# Interface replacements in a minibinder against a Pseudomonas Hint domain-containing protein

The target is a Hint domain-containing protein from Pseudomonas, and the sequence used may cover just one domain.

Target sequence: MPGNILRKGTLLILSGPANHLHIVMNDPVYSHEHGYDGVLAVNISSIKPGVYYDPSCILTTNCHPFVRWESWVVYKEAAVFDASRLDLKVDAGEIVSHHPVSDDLYNRVRAGFEISRHLPRKIGRFIRQNHF

Starting 67-residue minibinder: SDEIVFLIEDLLNGVSDPDSPAGTREERRATIERLRELAETATELEQRQIEFNIRKALELEAERAAQ

Co-folded model of the target and the binder:
């Protein structure tokens, strides 16, 4: 039975003091480094006056219903998650998943991984090793 | 539905960030009431999402009040 955790999927996950929408960048793939089937996910955050943000990918409100304010992609916080553990939390209702992002939105977010100066090296390695 | 997801996000972030638009106690109560109305016609998964996240929001609110 296919899981809830797929490329272009969206998940509401706690990141810091608040829940943020996360975009899933790949279908689950086994990672020897992590020891599980991994998905790379990256969260978005609203742009606030006077607060630093990474300009590598700026999202406007008209690109997806879950982008309710002008937002930035937080590449610094991108992480590889255990897909099976996320899937269990979605089934339990703890993590809310909803409509996937469009191909266009996905491509814009994916391109920012090549632009951002804040991407952790281990994340770049994961992308290269899994060719997405 | 999209409305359920937005209300859950507003509820959780309102508890965590009192400066958010949904951050007042009155607004959180209204959000919880609306979610309970939506649960009456929601799917099983949506009902679990609503139940879990209302409980989570109330627990977080209680923890914050105890600080």
């Amino acid at each position: 039975m296919p899981g809830n955790i797929l490329r272009k999927g969206t998940l509401l996950i706690l990141s810091g003091p608040a829940n943020h929408l996360h975009i899933v960048m790949n279908d689950p793939v086994y990672s020897h480094e992590h020891g599980y089937d991994g998905v790379l996910a990256v969260n978005i955050s609203s742009i606030k006056p006077g607060v630093y943000y990474d300009p590598s990918c700026i999202l406007t409100t008209n690109c997806h219903p879950f982008v309710r304010w002008e937002s930035w992609v937080v590449y610094k916080e991108a992480a590889v998650f255990d897909a099976s553990r996320l899937d269990l939390k979605v089934d339990a209702g703890e993590i809310v998943s909803h409509h996937p992002v469009s191909d266009d939105l996905y491509n814009r977010v994916r391109a920012g991984f090549e632009i951002s100066r804040h991407l952790p090296r281990k994340i770049g390695r994961f992308i290269r090793q899994n060719h997405f | 539905s999209d409305e359920i997801v937005f209300l859950i996000e507003d509820l959780l972030n309102g508890v965590s960030d009192p400066d958010s638009p949904a951050g007042t106690r009155e607004e959180r109560r209204a959000t919880i009431e609306r979610l309970r109305e939506l649960a009456e016609t929601a799917t099983e998964l949506e009902q679990r999402q609503i139940e879990f996240n209302i409980r989570k929001a109330l627990e977080l609110e209680a923890e914050r009040a105890a600080q």

The site consists mostly of loops. Binder helix 1 lies across a hydrophobic surface formed by target L12, P65, F66 and V96, bordered by the polar N19, R68 and H99. Binder helix 3 meets the target segment from D91 to V96.

All structures and outcomes here come from computational prediction and assessment of the interface, not from measurement. Each design is made from, and compared with, the best design so far.

## The two helices around target F66 and V96

The design with D17E and Q49E is predicted to impair binding severely. In the starting binder, Q49 in helix 3 rests against target G93 and V96, while loop residue D17 only grazes target K48. The variant cannot be placed reliably on the target. A negative charge beside a nonpolar surface may be costly, but the two replacements are not separated.

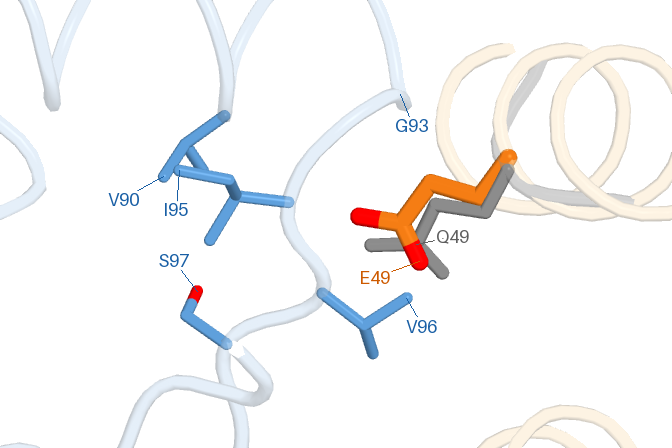
Q49E laid onto the earlier pose, with the old side chain in gray, the new one in orange and target residues, including G93 and V96, in blue. These views use one predicted model apiece and draw its polar contacts as dashes; the text follows the consensus of the predictions, so the two can differ.

Combining V5A with F52Y is computed to be favorable. In helix 1, V5 touches target F66, V96 and H98, whereas the smaller A5 touches only F66. In helix 3, Y52 keeps the ring's contacts with target G93 and E94 and adds a hydrogen bond to E94. Either that bond or reduced crowding at position 5 could account for the gain, and both replacements are carried forward.

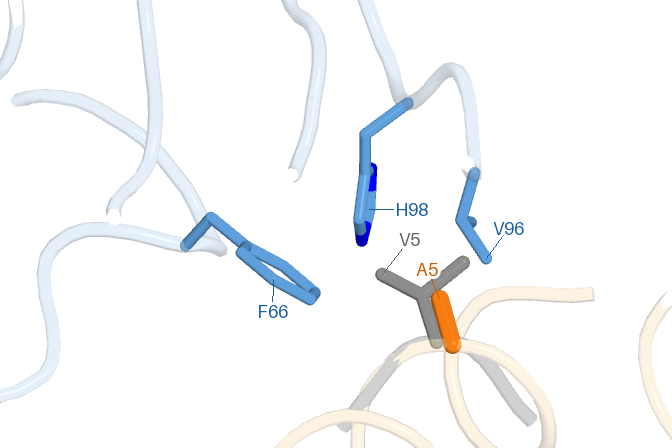
V5A beside target F66, V96 and H98.

F6L, E9A, N13Q and Q49S together give a large predicted loss. Beforehand, binder F6 lies against target P65, F66 and R68, and E9 forms a salt bridge with that arginine. Binder N13 bonds to the backbone of target N19, and Q49 covers target G93 and V96. No dependable complex emerges, plausibly because alanine cannot pair with arginine and the smaller side chains cover less surface.

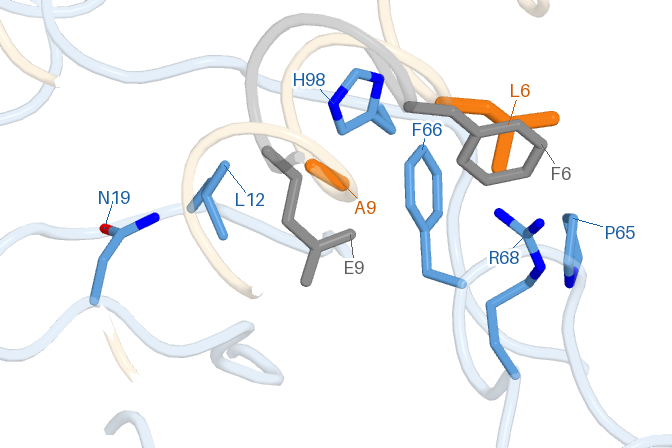
F6L and E9A near target L12, P65, F66 and R68.

The pair D2P and I8H is expected to reduce affinity sharply. Near the start of helix 1, D2 hydrogen-bonds to target H99, and further along I8 contacts target V96. Proline lacks the hydrogen-bonding side chain, and histidine is a more polar partner for valine. Either could matter, although the variant's position is too uncertain to show new contacts.

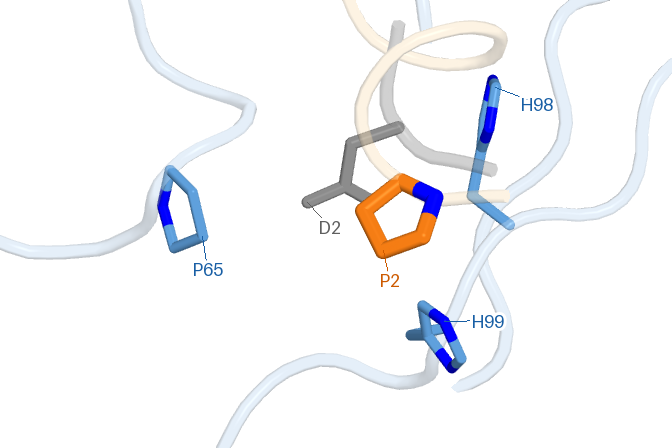
D2P with target P65, H98 and H99.

A5L alone is computed to be strongly unfavorable. Leucine reaches target V96 and H98 as well as F66, yet binder N13, Y52 and N53 lose their hydrogen bonds to target N19, E94 and G93, respectively. The bulkier side chain may act as a wedge, gaining local contact while shifting both helices. A5 is retained.

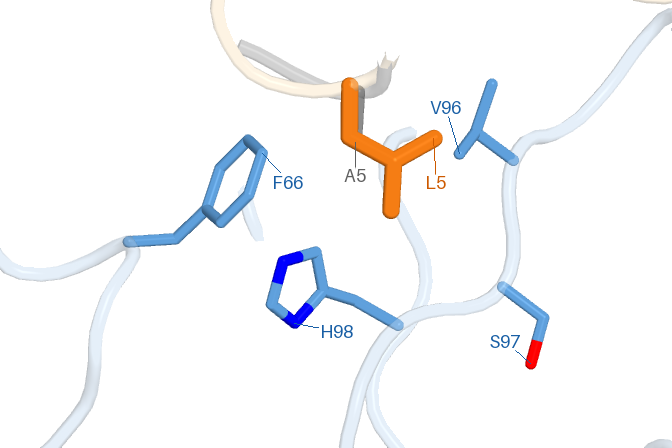
A5L among target F66, V96, S97 and H98.

## Helix 1 and the target loops at N19 and R68

A large predicted loss follows the single replacement L12V. In the middle of helix 1, binder L12 contacts target N19, while V12 contacts target L14 instead. The hydrogen bonds from binder Y52 and N53 to target E94 and G93 also disappear. A short, branched side chain may force the binder to settle differently against the target.

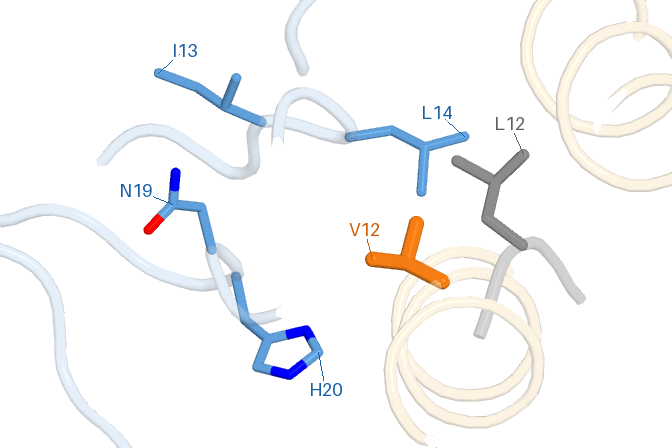
Binder L12V near target I13, L14, N19 and H20.

The design carrying D2S, E9Q, D10E and S16T is predicted to impair binding greatly. In the best design so far, E9 and D10 both form salt bridges with target R68, while binder D2 and S16 hydrogen-bond to target H99 and the backbone of P17. The replacements remove negative charge and alter side-chain reach along helix 1. With no trustworthy bound arrangement, the loss cannot be traced to any one of them.

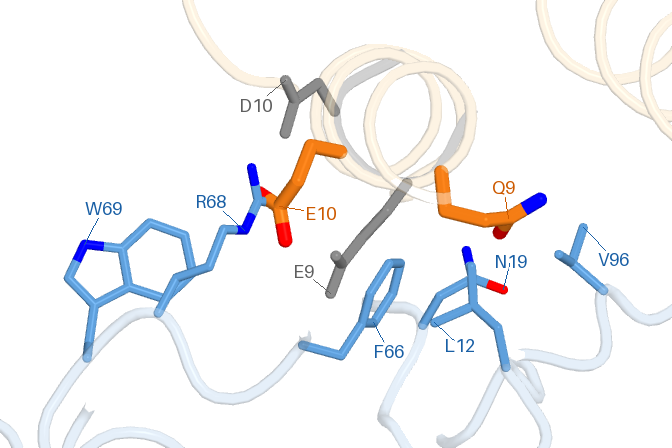
E9Q and D10E laid onto the earlier pose, near target F66, R68 and W69.

With D2G, L12A, Q49A and Y52F, predicted binding is much reduced. Each replacement trims a side chain that meets the target, at H99, N19, G93 and V96, and E94, respectively. The binder no longer has a well-defined placement, perhaps because both helices give up contact at once.

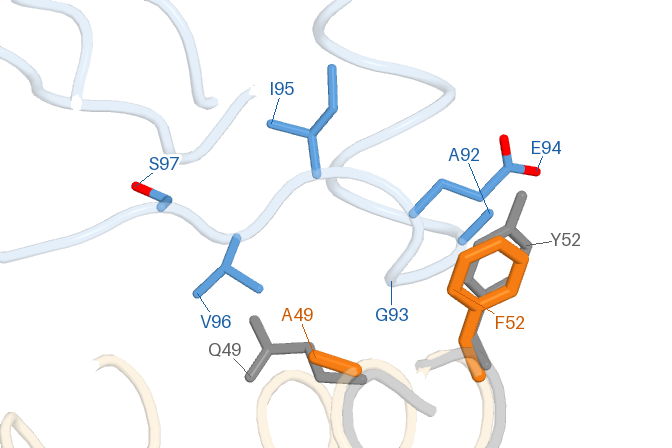
Y52F and Q49A beside target G93, E94 and V96.

E9M, N13T, S16Y and L45Y are computed to be highly unfavorable as a set. Methionine cannot keep the salt bridge from binder E9 to target R68, and the hydrogen bonds from binder N13 and S16 to the target backbone are put at risk. Tyrosine adds bulk at position 16 and at position 45, which faces target D91. The resulting complex is too uncertain to distinguish these explanations.

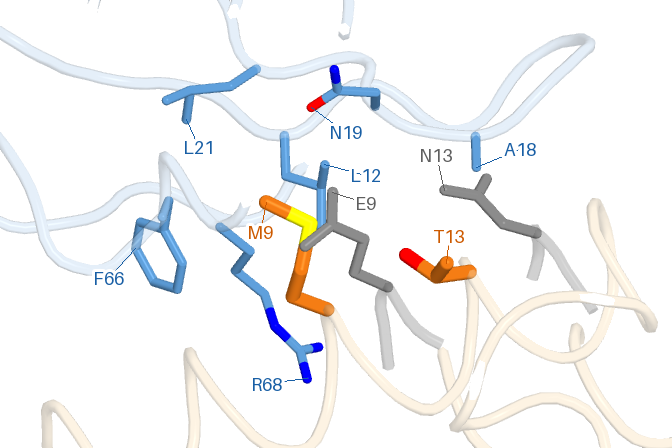
E9M and N13T near target L12, N19, F66 and R68.

The combination of E9Q, V15M, Y52F and L60F is expected to enhance affinity. Binder Q9 trades the salt bridge with target R68 for a hydrogen bond, stays against target L12, and now both touches target F66 and bonds to its backbone. Unlike a carboxylate, its amide can donate hydrogen bonds as well as accept them. Binder M15 reaches target L14, where V15 has no lasting contact, and binder L12 moves from target N19 to target L12, L14 and H20.

Meanwhile, binder F52 stays against target E94 without the hydrogen bond, binder N13 and N53 lose their bonds to the target backbone, and position 60 makes no consistent contact before or after. Broader hydrophobic packing may outweigh the lost bonds. No single replacement can be credited, and E9Q and Y52F each occur in an earlier unfavorable design. All four are carried forward.

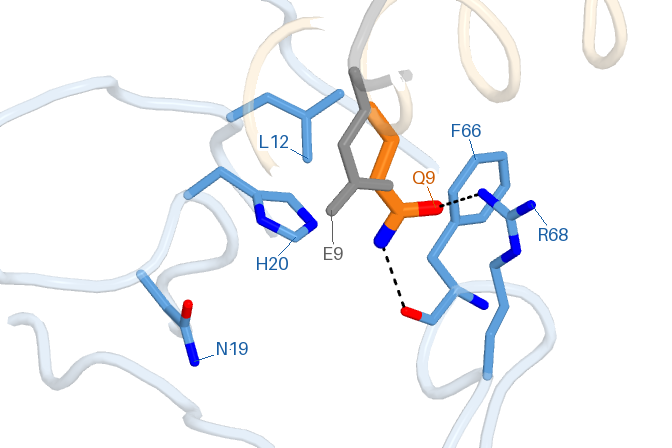
E9Q with target L12, N19, H20, F66 and R68.

F6D on its own gives a predicted loss. The binder's F6 ring lies on target P65 and F66, while aspartate gives up that packing, keeps a backbone hydrogen bond to target R68 and adds a salt bridge with it. Elsewhere, binder Q9 and S16 gain contact with target R68 and H20, and binder P21 leaves target W69. The added interactions apparently do not compensate for the aromatic ring, so F6 stays.

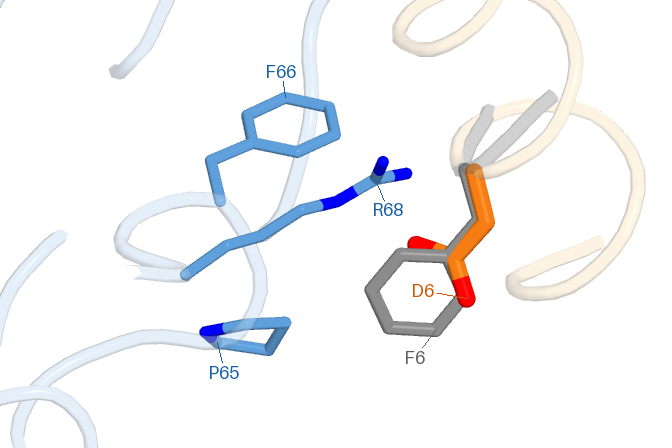
F6D beside target P65, F66 and R68.

Predicted binding is greatly reduced by F6I, Q9M, L45H and Q49Y. In helix 1, these remove the ring on target P65 and F66 and the amide that bonds to target F66 and R68. In helix 3, they introduce rings at positions facing target D91, G93 and V96. The variant has no reliable binding mode, leaving the individual contributions unknown.

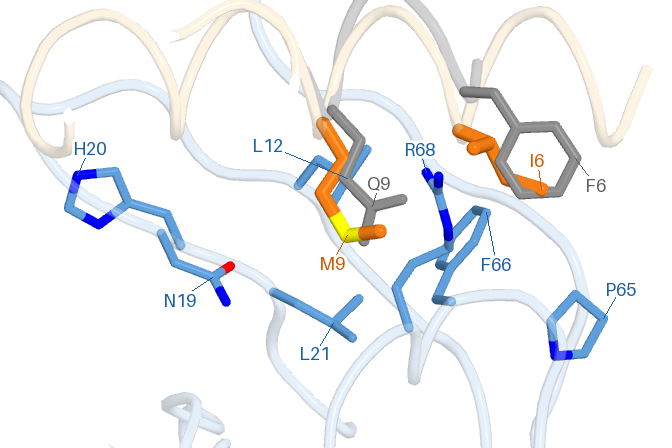
Q9M and F6I near target L12, P65, F66 and R68.

## Along helix 1, from target H99 to L14

D2E with I8V is expected to reduce affinity substantially, although both replacements are conservative. Binder D2 lies against target H99 and hydrogen-bonds to it, whereas the longer E2 only brushes target P65 and H99. Binder V8 still touches target V96, but binder P21 loses contact with target W69. Keeping the charge at position 2 may be insufficient if the geometry changes, though the smaller V8 could also contribute.

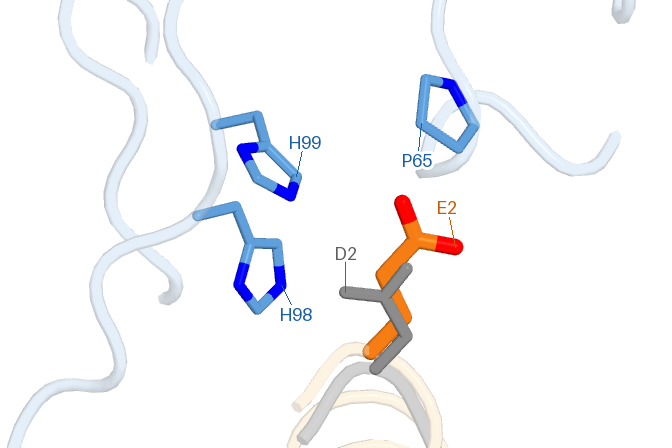
D2E with target P65, H98 and H99.

L12M alone is predicted to improve binding. Binder M12 keeps the contacts with target L12, L14 and H20, extends to target I13 and adds a backbone hydrogen bond to H20. Binder S16 also gains a hydrogen bond to that histidine. A long, flexible side chain seems to follow this surface more closely, consistent with the earlier loss for the shorter valine. M12 is carried forward.

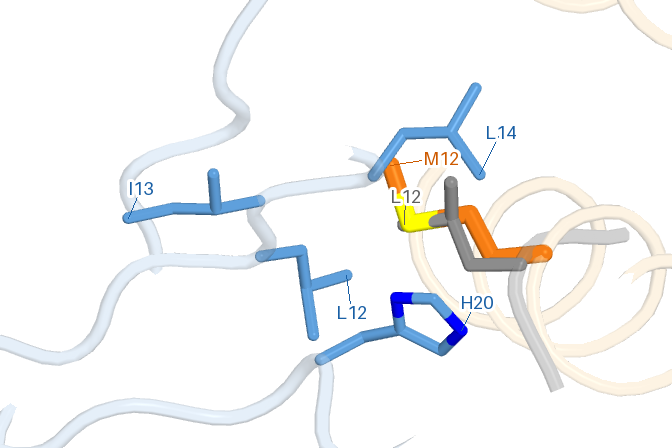
Binder L12M among target L12, I13, L14 and H20.

The design with A5V, F6L, S16H and Q49S shows a large predicted loss. It enlarges the residue facing target F66 and H98, removes the ring on target P65 and F66, replaces the serine bonded to target H20 and shortens the side chain over target G93 and V96. Crowding and lost contact may both contribute, but the binder cannot be located with confidence.

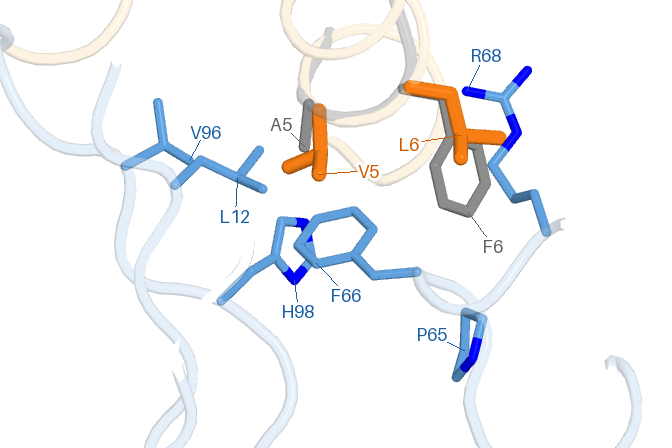
A5V and F6L laid onto the earlier pose, near target P65, F66, V96 and H98.

F6Y, N13S, L45F and Q49L are together predicted to impair binding severely. Beforehand, binder N13 only skims target H20 and W69, while binder F6, L45 and Q49 sit against target P65 and F66, D91, and G93 and V96, respectively. The replacements change size or polarity at each spot. No credible complex results, so the contacts do not identify a cause.

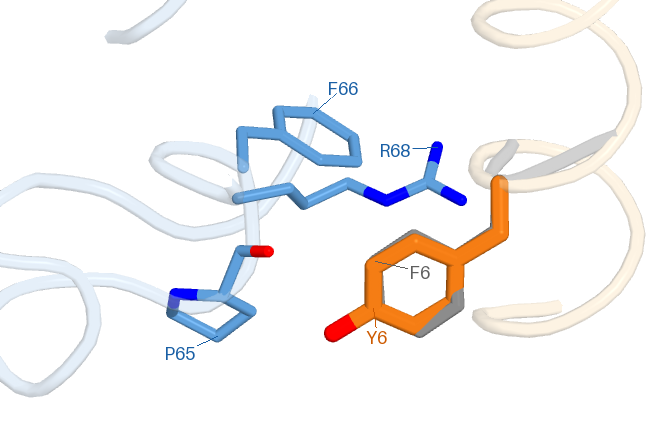
F6Y laid onto the earlier pose, beside target P65, F66 and R68.

## The interface as a whole

The best design overall carries V5A, E9Q, L12M, V15M and L60F, with position 52 back at its original phenylalanine. Its interface is predicted with confidence, and its predicted binding is greatly improved over the start.

Final sequence: SDEIAFLIQDLMNGMSDPDSPAGTREERRATIERLRELAETATELEQRQIEFNIRKALEFEAERAAQ

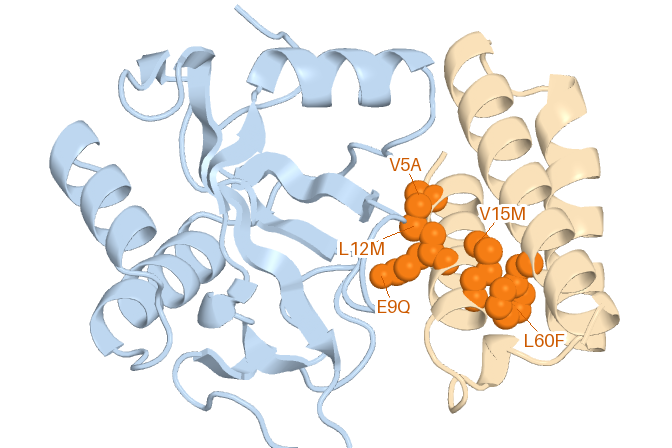
The final complex, with the target in pale blue, the binder in pale orange and side chains that differ from the start as orange spheres.

The predictions favor an interface carried mainly by helix 1, with side chains sized to each part of the target. Single replacements support a small residue at binder position 5, an aromatic ring at position 6 over target P65 and F66, and a long, flexible hydrophobic residue at position 12 against target L12 to L14 and H20. Binder Q9, bonding to target F66 and R68, and M15, on target L14, are favored as part of a group. Around them, the best design keeps I8 on target V96, S16 bonded to target H20, and the acidic D2, D10 and D17 facing target H98 and H99, R68, and K48, respectively.

On helix 3, the predictions favor keeping L45, R48, Q49 and F52 against target D91 to V96. Every design that replaces binder D2, L45 or Q49 gives a large predicted loss, although none isolates those positions. The clearest changes to avoid are leucine's bulk at position 5, a short branched residue at position 12, and trading the ring at position 6 for a negative charge.